Designing a minibinder against a phage head-tail joining protein

The surface that this binder covered had two parts: one face of a helix near the target's N-terminus, and a neighbouring patch of strands and loop carrying several charged side chains. The target was a phage head-tail joining protein from Pseudovibrio, and the binder was a helical miniprotein of 67 residues. Every verdict on binding, like every structure, came from computation rather than measurement.

The target sequence: MTPETKKHFEKVAKAADARWAEAVELKFLKDGRQDQSRGNTTIQAILRVGNVRNTNLSGGDALKWRGRVNSAKTQLHIAKSLYTGPEIKKGDTIRAITRDGKPWFDVLHASYRDEIRIVLELGEA

The starting binder: SMSKEELIALLYRGADNKDKVVRILAEAFGLDPNDVASFLDSLGYEGMSKQERKDLLKIIVEIFFDN

Backbone model:
Amino acid sequence: MTPETKKHFEKVAKAADARWAEAVELKFLKDGRQDQSRGNTTIQAILRVGNVRNTNLSGGDALKWRGRVNSAKTQLHIAKSLYTGPEIKKGDTIRAITRDGKPWFDVLHASYRDEIRIVLELGEA
Amino acid sequence: SMSKEELIALLYRGADNKDKVVRILAEAFGLDPNDVASFLDSLGYEGMSKQERKDLLKIIVEIFFDN
Repeated sequence: MTPETKKHFEKVAKAADARWAEAVELKFLKDGRQDQSRGNTTIQAILRVGNVRNTNLSGGDALKWRGRVNSAKTQLHIAKSLYTGPEIKKGDTIRAITRDGKPWFDVLHASYRDEIRIVLELGEA
Repeated sequence: SMSKEELIALLYRGADNKDKVVRILAEAFGLDPNDVASFLDSLGYEGMSKQERKDLLKIIVEIFFDN
């Protein structure tokens, strides 16, 4: 990707964040315990929660049975140019502190391959 | 060469088809299609509603077309 293209993509990503990002708390774990070398932090990021559509189910059990409707991924999209925190790794957690119930998600995979974004694949805690 | 408004309209017609959006943007702005595809993935394009996709496509066109 050329520097000019990257600059334009970063402008687009900034505008997207202004419209769709939310406050998310990152909690860093090592061997299942708080990693004392990586301080917890709150960031702005775009959280996309996977498909939880309850088409014919009663009550609030859709997430537990979402294996029947398993096409959408839960992801967190972080602006790489703005993120100043520690390296995010599999086993870390995030908390959607602006959403009802402030749900937790486990980091299943952290992708740094993209030049513009850090993309986290998330599982329900 | 297509006007900004014509490009937006073309993209809106194809907003539900990421591969079509990638080809249109790459051709319009002389971009590597792989870079465009990776960028849209990094924003979660396929998980966006139709209106979110349209809003994003308009932002892209305005930024690339005007600067």

At the outset, the binder's fourth helix lay along the target helix, from target His8 to Trp20. On the binder's third helix, Phe39 touched target Phe9, Val12 and Ile116, while Ser42 met the strands and loop. Each mutant was built on the best design so far, which we will call the baseline, and compared with it.

1. Ser42Gln, in the binder's third helix, made predicted binding stronger. Serine had rested against target Asp114 and Arg117, with a backbone hydrogen bond to His77. Glutamine kept all of that, added contact with target Ile116, and hydrogen-bonded to the backbone of Ile116 and Arg117. Its longer side chain probably brought an amide to backbone groups that serine could not reach. This mutant became the baseline.

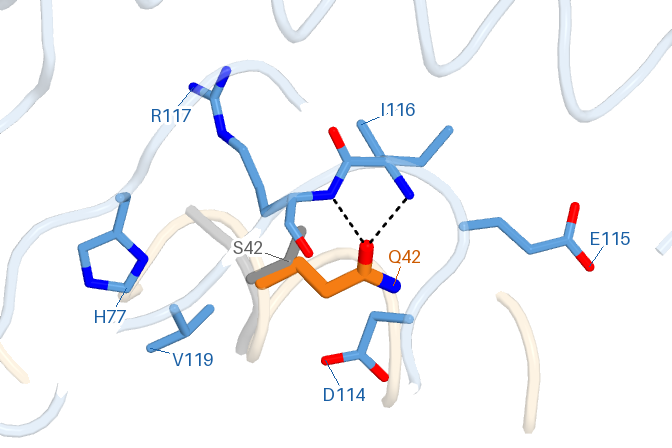
Ser42Gln, with the old side chain in gray, the new one in orange, and target residues including His77, Asp114, Ile116 and Arg117 in blue. Here and below, any dashes link polar atoms that lie close in one sampled model; the text follows the consensus of the predictions, so the two can differ.

2. Gly44Thr and Leu56Ile together weakened predicted binding and were dropped. Loop residue Gly44 had only grazed target His77, whereas threonine leaned on target Trp65. Position 56, in the fourth helix, stayed on target Trp20. The binder shifted, bringing its Asp16 near the like charge of target Asp61, separating Phe39 from target Val12, and costing Gln42 its hydrogen bonds to His77 and Arg117. That may explain the decline, though neither mutation was tested alone.

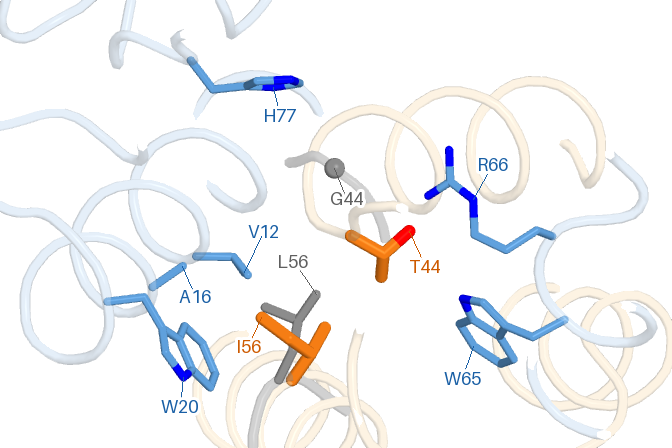
Gly44Thr and Leu56Ile, with target residues including Trp20, Trp65 and His77.

3. With Ile63Val, predicted binding was about the same, and the baseline stood. Both side chains touched target His8, Lys11 and Val12 from the fourth helix, so isoleucine's extra carbon seemed to contribute little.

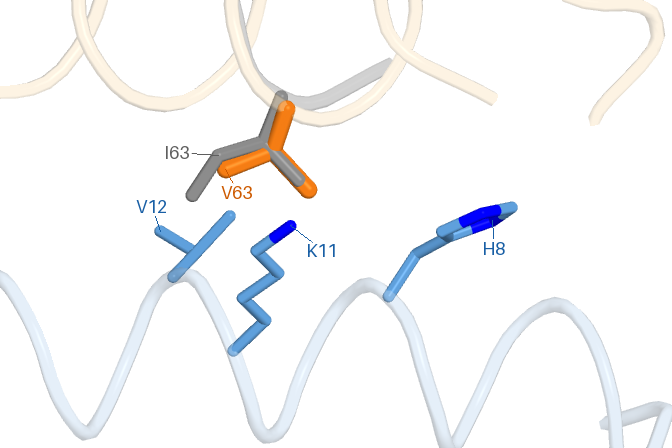
Ile63Val beside target His8, Lys11 and Val12.

4. The mutant carrying Asp35Trp and Ile60Leu was less likely to bind, by the model, and was set aside. Position 35, in the third helix, still touched target Met1, and position 60, in the fourth, still touched target Val12. These unchanged partners did not explain the loss or show which mutation caused it.

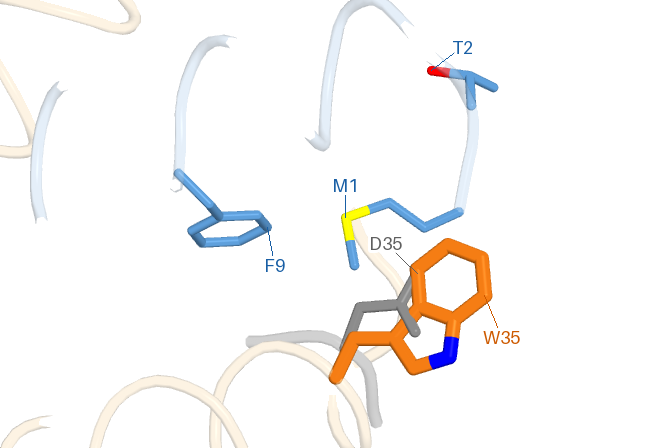
Asp35Trp with target Met1, Thr2 and Phe9.

5. Leu43Glu, in the third helix, left predicted binding far weaker, so the baseline did not change. Leucine had sat against target Ala13. Glutamate only brushed target Val12 and Ala15, and the whole binder adopted a different placement. In this sequence, it appeared, a nonpolar contact was given up without the new charge finding a partner.

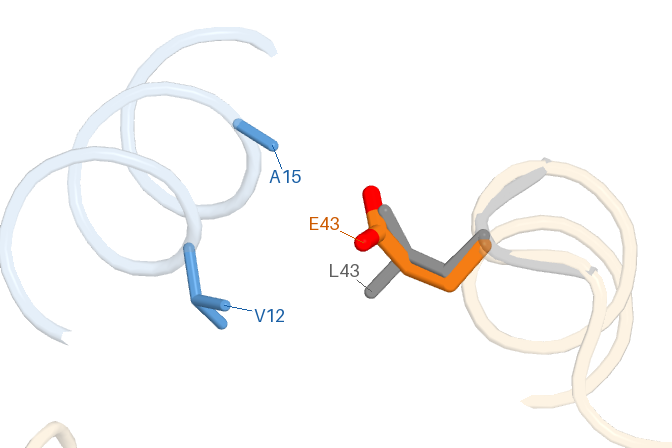
Leu43Glu near target Val12 and Ala15, with the old binder laid onto the new pose.

6. Asn34Ser made no real difference to predicted binding and was not kept. Neither asparagine nor serine held a consistent contact with the target from this third-helix position, which was presumably why the swap mattered so little.

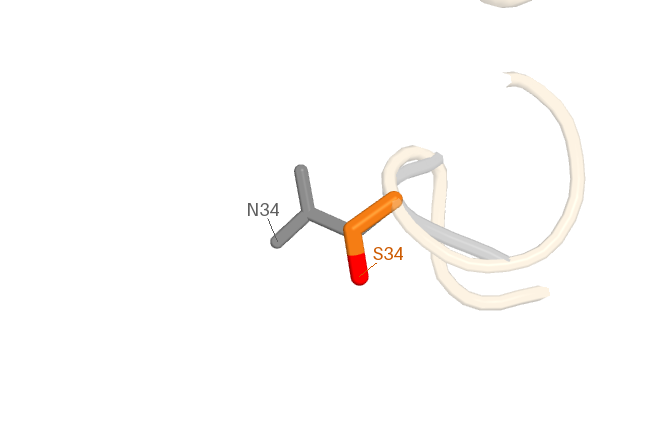
Asn34Ser, with no target residue close enough to be drawn.

7. After Gly44Trp, the binder was much less likely to bind, by the model, and glycine stayed. Where glycine had skimmed target His77, tryptophan lay against target Trp65. The binder shifted, and its Lys18, Tyr45 and Glu46 picked up contacts with target Trp65, Arg48 and Lys73, respectively. New contacts, then, did not guarantee a better design. Both replacements of Gly44 came with a shift, suggesting that this loop needed glycine's small size or backbone freedom.

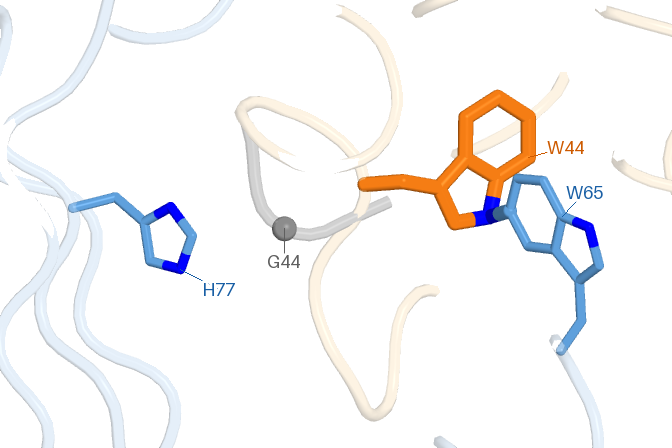
Gly44Trp with target Trp65 and His77.

8. Gly47Leu left predicted binding essentially where it had been. This loop glycine had no lasting contact with the target, while leucine reached target Arg48, Lys73 and Gln75. Those flexible, polar side chains may have offered a hydrophobic residue little shelter from water. The baseline was retained.

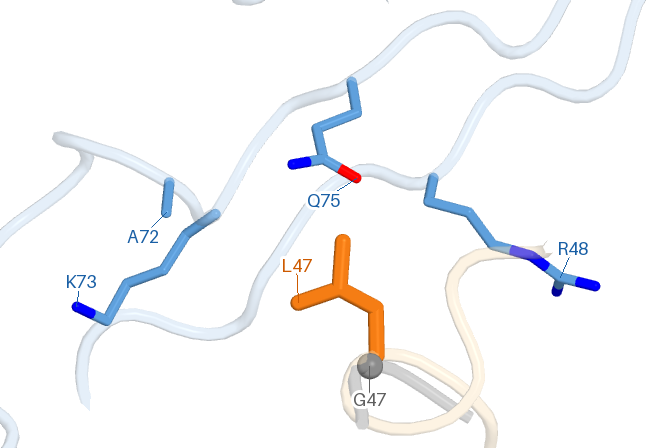
Gly47Leu with target Arg48, Ala72, Lys73 and Gln75.

9. Combining Leu31Tyr with Leu56Tyr gave a mutant about as likely to bind as the baseline, by the model. Yet it sat differently on the target. Loop position 31 moved from target Thr5 to Trp20, while position 56 left Trp20 for Val12 and His8, hydrogen-bonding to the histidine. The two positions had roughly traded ends of the target helix for no evident advantage, and the pair was not adopted.

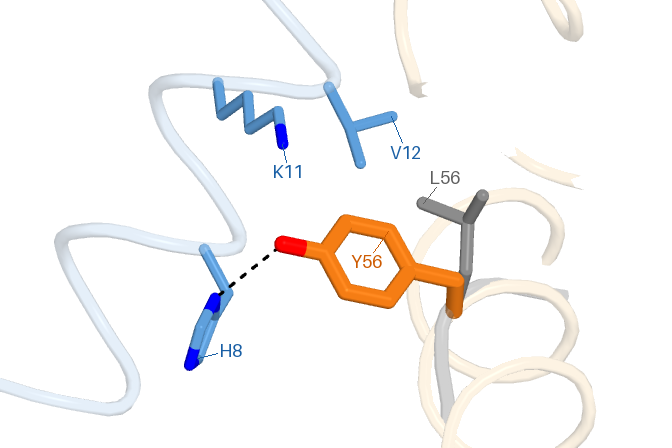
Leu56Tyr near target His8, Lys11 and Val12, with the old binder laid onto the new pose.

10. Gln42Met made predicted binding far weaker, and glutamine remained. Methionine preserved the backbone hydrogen bond to target His77 and still touched Asp114, Ile116 and Arg117, but the hydrogen bonds to the backbone of the latter two disappeared. A new backbone hydrogen bond from binder Leu43 to target Arg48 did not compensate. Because methionine and glutamine are similar in size, the comparison pointed to the amide as the valuable feature.

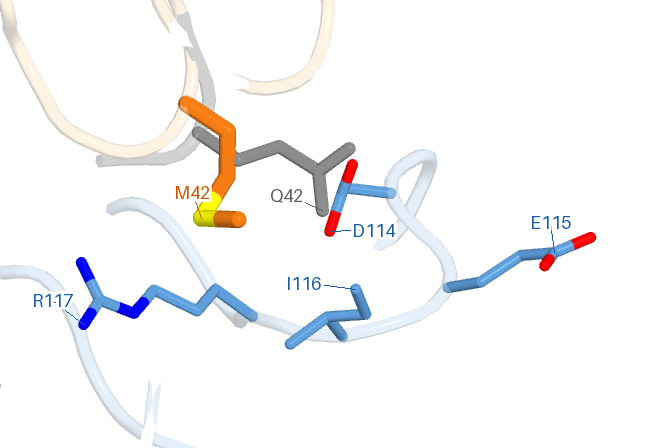
Gln42Met beside target Asp114, Glu115, Ile116 and Arg117.

11. For Glu62Gln, predicted binding held steady, as did the baseline. This fourth-helix position made no persistent target contact before or after, so its negative charge was probably incidental to the interface.

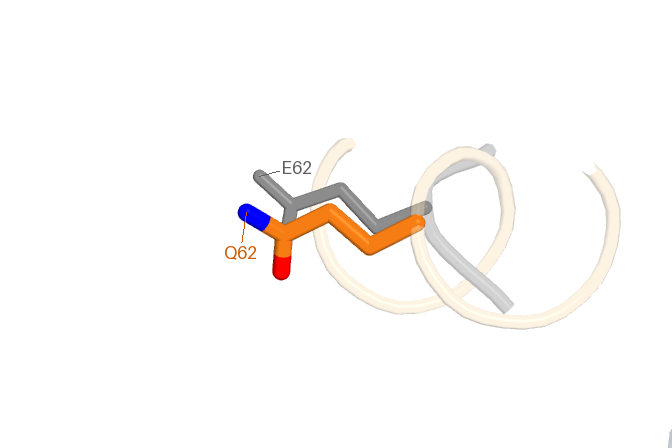
Glu62Gln, with no target residue near enough to appear.

12. Ser38Asn and Leu43Glu, both in the third helix, together produced stronger predicted binding. Ser38 had lightly touched target Asp114, and asparagine had no stable target contact. Position 43 exchanged leucine's contact with target Ala13 for packing and a salt bridge with target Arg117, a natural partner for a carboxylate. Recall that Leu43Glu alone had fared very badly on the same baseline. Asn38 therefore changed how the glutamate was accommodated, although its contacts did not reveal how. Both mutations entered the baseline.

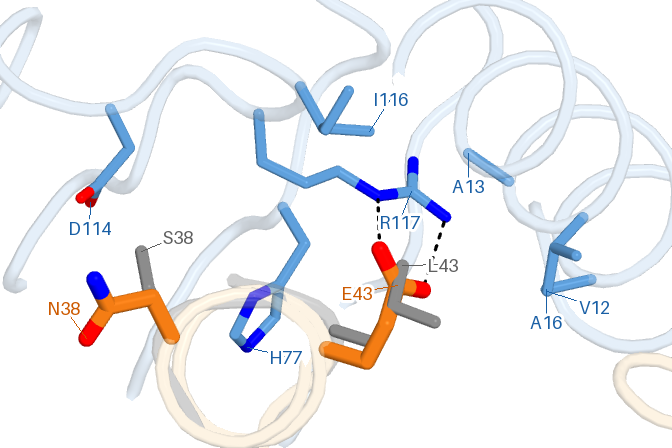
Leu43Glu and Ser38Asn, with target residues including Ala13, Asp114 and Arg117.

13. Glu43Ser with Met48Trp made the design less likely to bind, by the model, and neither was kept. Serine hydrogen-bonded to target Arg117 in place of the salt bridge. At loop position 48, tryptophan kept methionine's contact with target Arg48 and added Trp20. Meanwhile binder Gln42 gained target Val119 but lost its packing with Ile116 and its hydrogen bonds to the backbone of Ile116 and Arg117. The polar losses plausibly outweighed the added packing, though the two mutations' effects could not be separated.

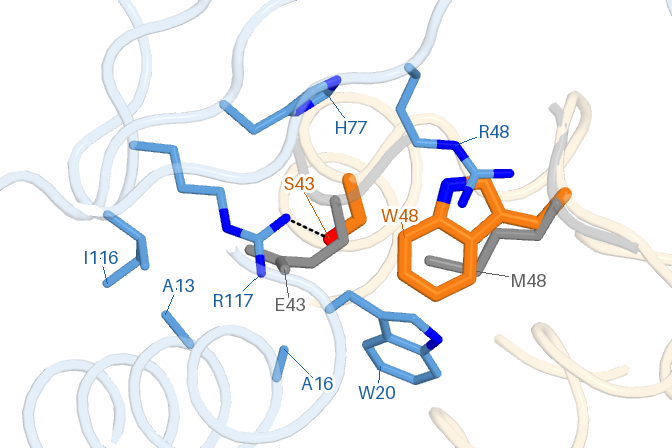
Glu43Ser and Met48Trp, with target residues including Trp20, Arg48 and Arg117.

14. Asp55Glu and Ile59Met, in the fourth helix, left predicted binding about level and were not carried forward. Either acid at position 55 formed a salt bridge with target Arg19 and touched Trp20. Isoleucine had covered target Val12 and Ala15, whereas methionine covered Ala15, Ala16, Arg19 and Trp20. This stretch seemed to accept longer side chains of similar chemistry without rewarding them.

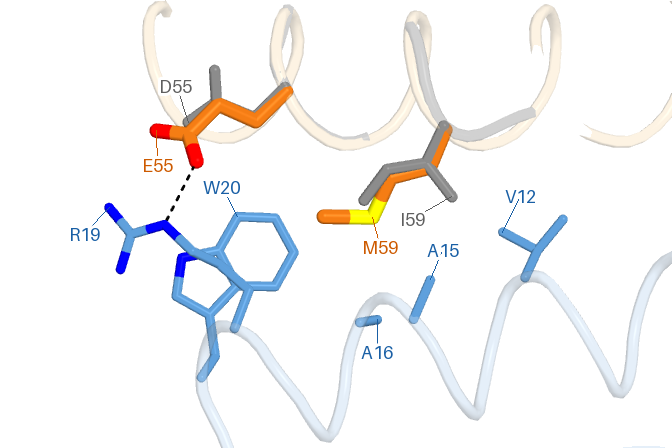
Ile59Met and Asp55Glu along target Val12, Ala15, Ala16, Arg19 and Trp20.

15. With Phe39Leu and Leu56Val, predicted binding was much weaker, and the baseline was unchanged. Phe39 had spanned target Phe9, Val12 and Ile116, and Leu56 had rested on target Trp20. The mutant could not be placed reliably, so there were no new contacts to interpret. Shrinking both hydrophobic side chains may have removed too much packing, but neither could be singled out.

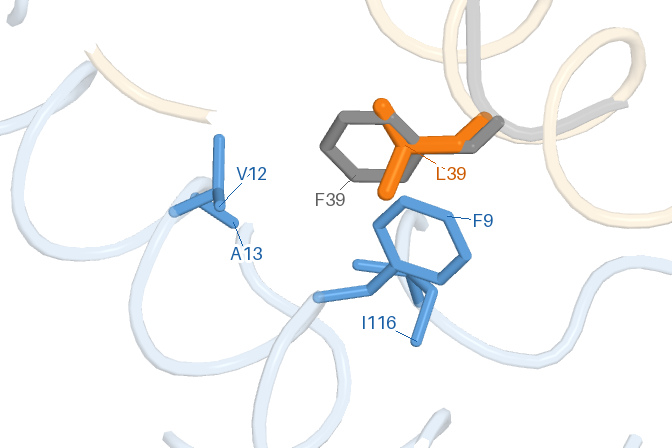
Phe39Leu near target Phe9, Val12, Ala13 and Ile116, with the mutant laid onto the earlier design's pose.

16. Ile60Val plus Phe64Met was, by the model, about equally likely to bind, and did not replace the baseline. Valine maintained isoleucine's contact with target Val12, while methionine kept phenylalanine's contact with target His8 but lost Phe9. This end of the fourth helix apparently tolerated some variety among nonpolar side chains.

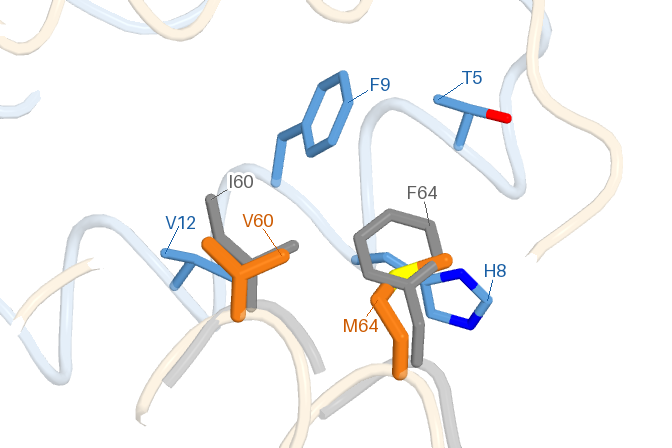
Phe64Met and Ile60Val with target Thr5, His8, Phe9 and Val12.

17. Gln42Arg and Ile60Gln gave weaker predicted binding and were discarded. Arginine formed a salt bridge with target Asp114 but lacked glutamine's hydrogen bonds to the backbone of Ile116 and Arg117. Position 60 left target Val12 and hydrogen-bonded to His8. Binder Phe39, Phe64 and Asn67 also lost their respective contacts with target Ile116, Phe9 and His8. The new polar interactions probably failed to repay these losses, though each mutation's share was unknown.

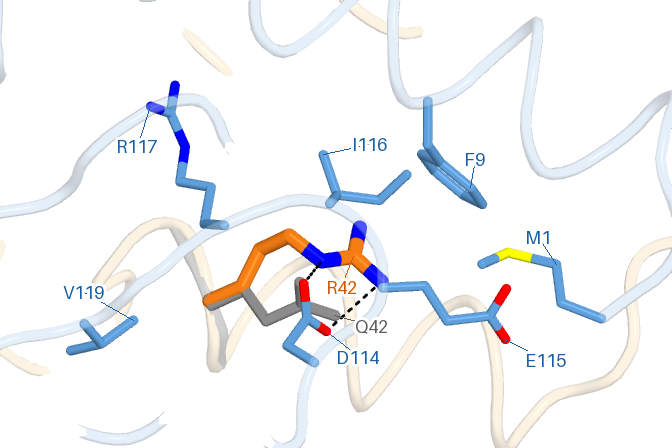
Gln42Arg, with target residues including Asp114, Ile116 and Arg117.

The best design overall was mutant 12, which carried Ser38Asn, Ser42Gln and Leu43Glu. Its predicted binding was far stronger than that of the starting binder, and its interface was modelled with confidence.

The final binder: SMSKEELIALLYRGADNKDKVVRILAEAFGLDPNDVANFLDQEGYEGMSKQERKDLLKIIVEIFFDN

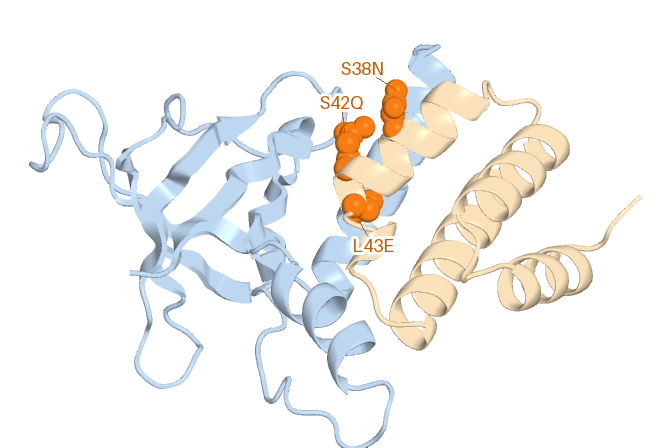
The whole final complex, with the target in pale blue, the binder in pale orange, and side chains that differ from the start as orange spheres.

So what did this target want from a binder? At the strands and loop, the predictions favored well-placed polar groups. The clearest was glutamine at binder position 42, bonding to the backbone of target Ile116 and Arg117. Next to it, they favored a glutamate at 43 paired with Arg117, but only when Asn38 came with it.

Along the target helix, the predictions favored keeping a largely hydrophobic face. Binder Phe39 linked the target's helix and loop, Leu56 met target Trp20, and Ile59, Ile60, Ile63 and Phe64 covered the stretch from target His8 to Ala15. The binder's acidic Glu52 and Asp55 paired with target Arg48 and Arg19, respectively. Several conservative swaps in the fourth helix were tolerated, but brought no gain.

The changes to avoid, by these predictions, were removing the amide at binder position 42, replacing Gly44 with something bulky, and shrinking Phe39 and Leu56 together. Extra contacts from the binder's loops did not improve any design, and the predictions favored holding the binder in place with the hydrogen bonds of Gln42 intact.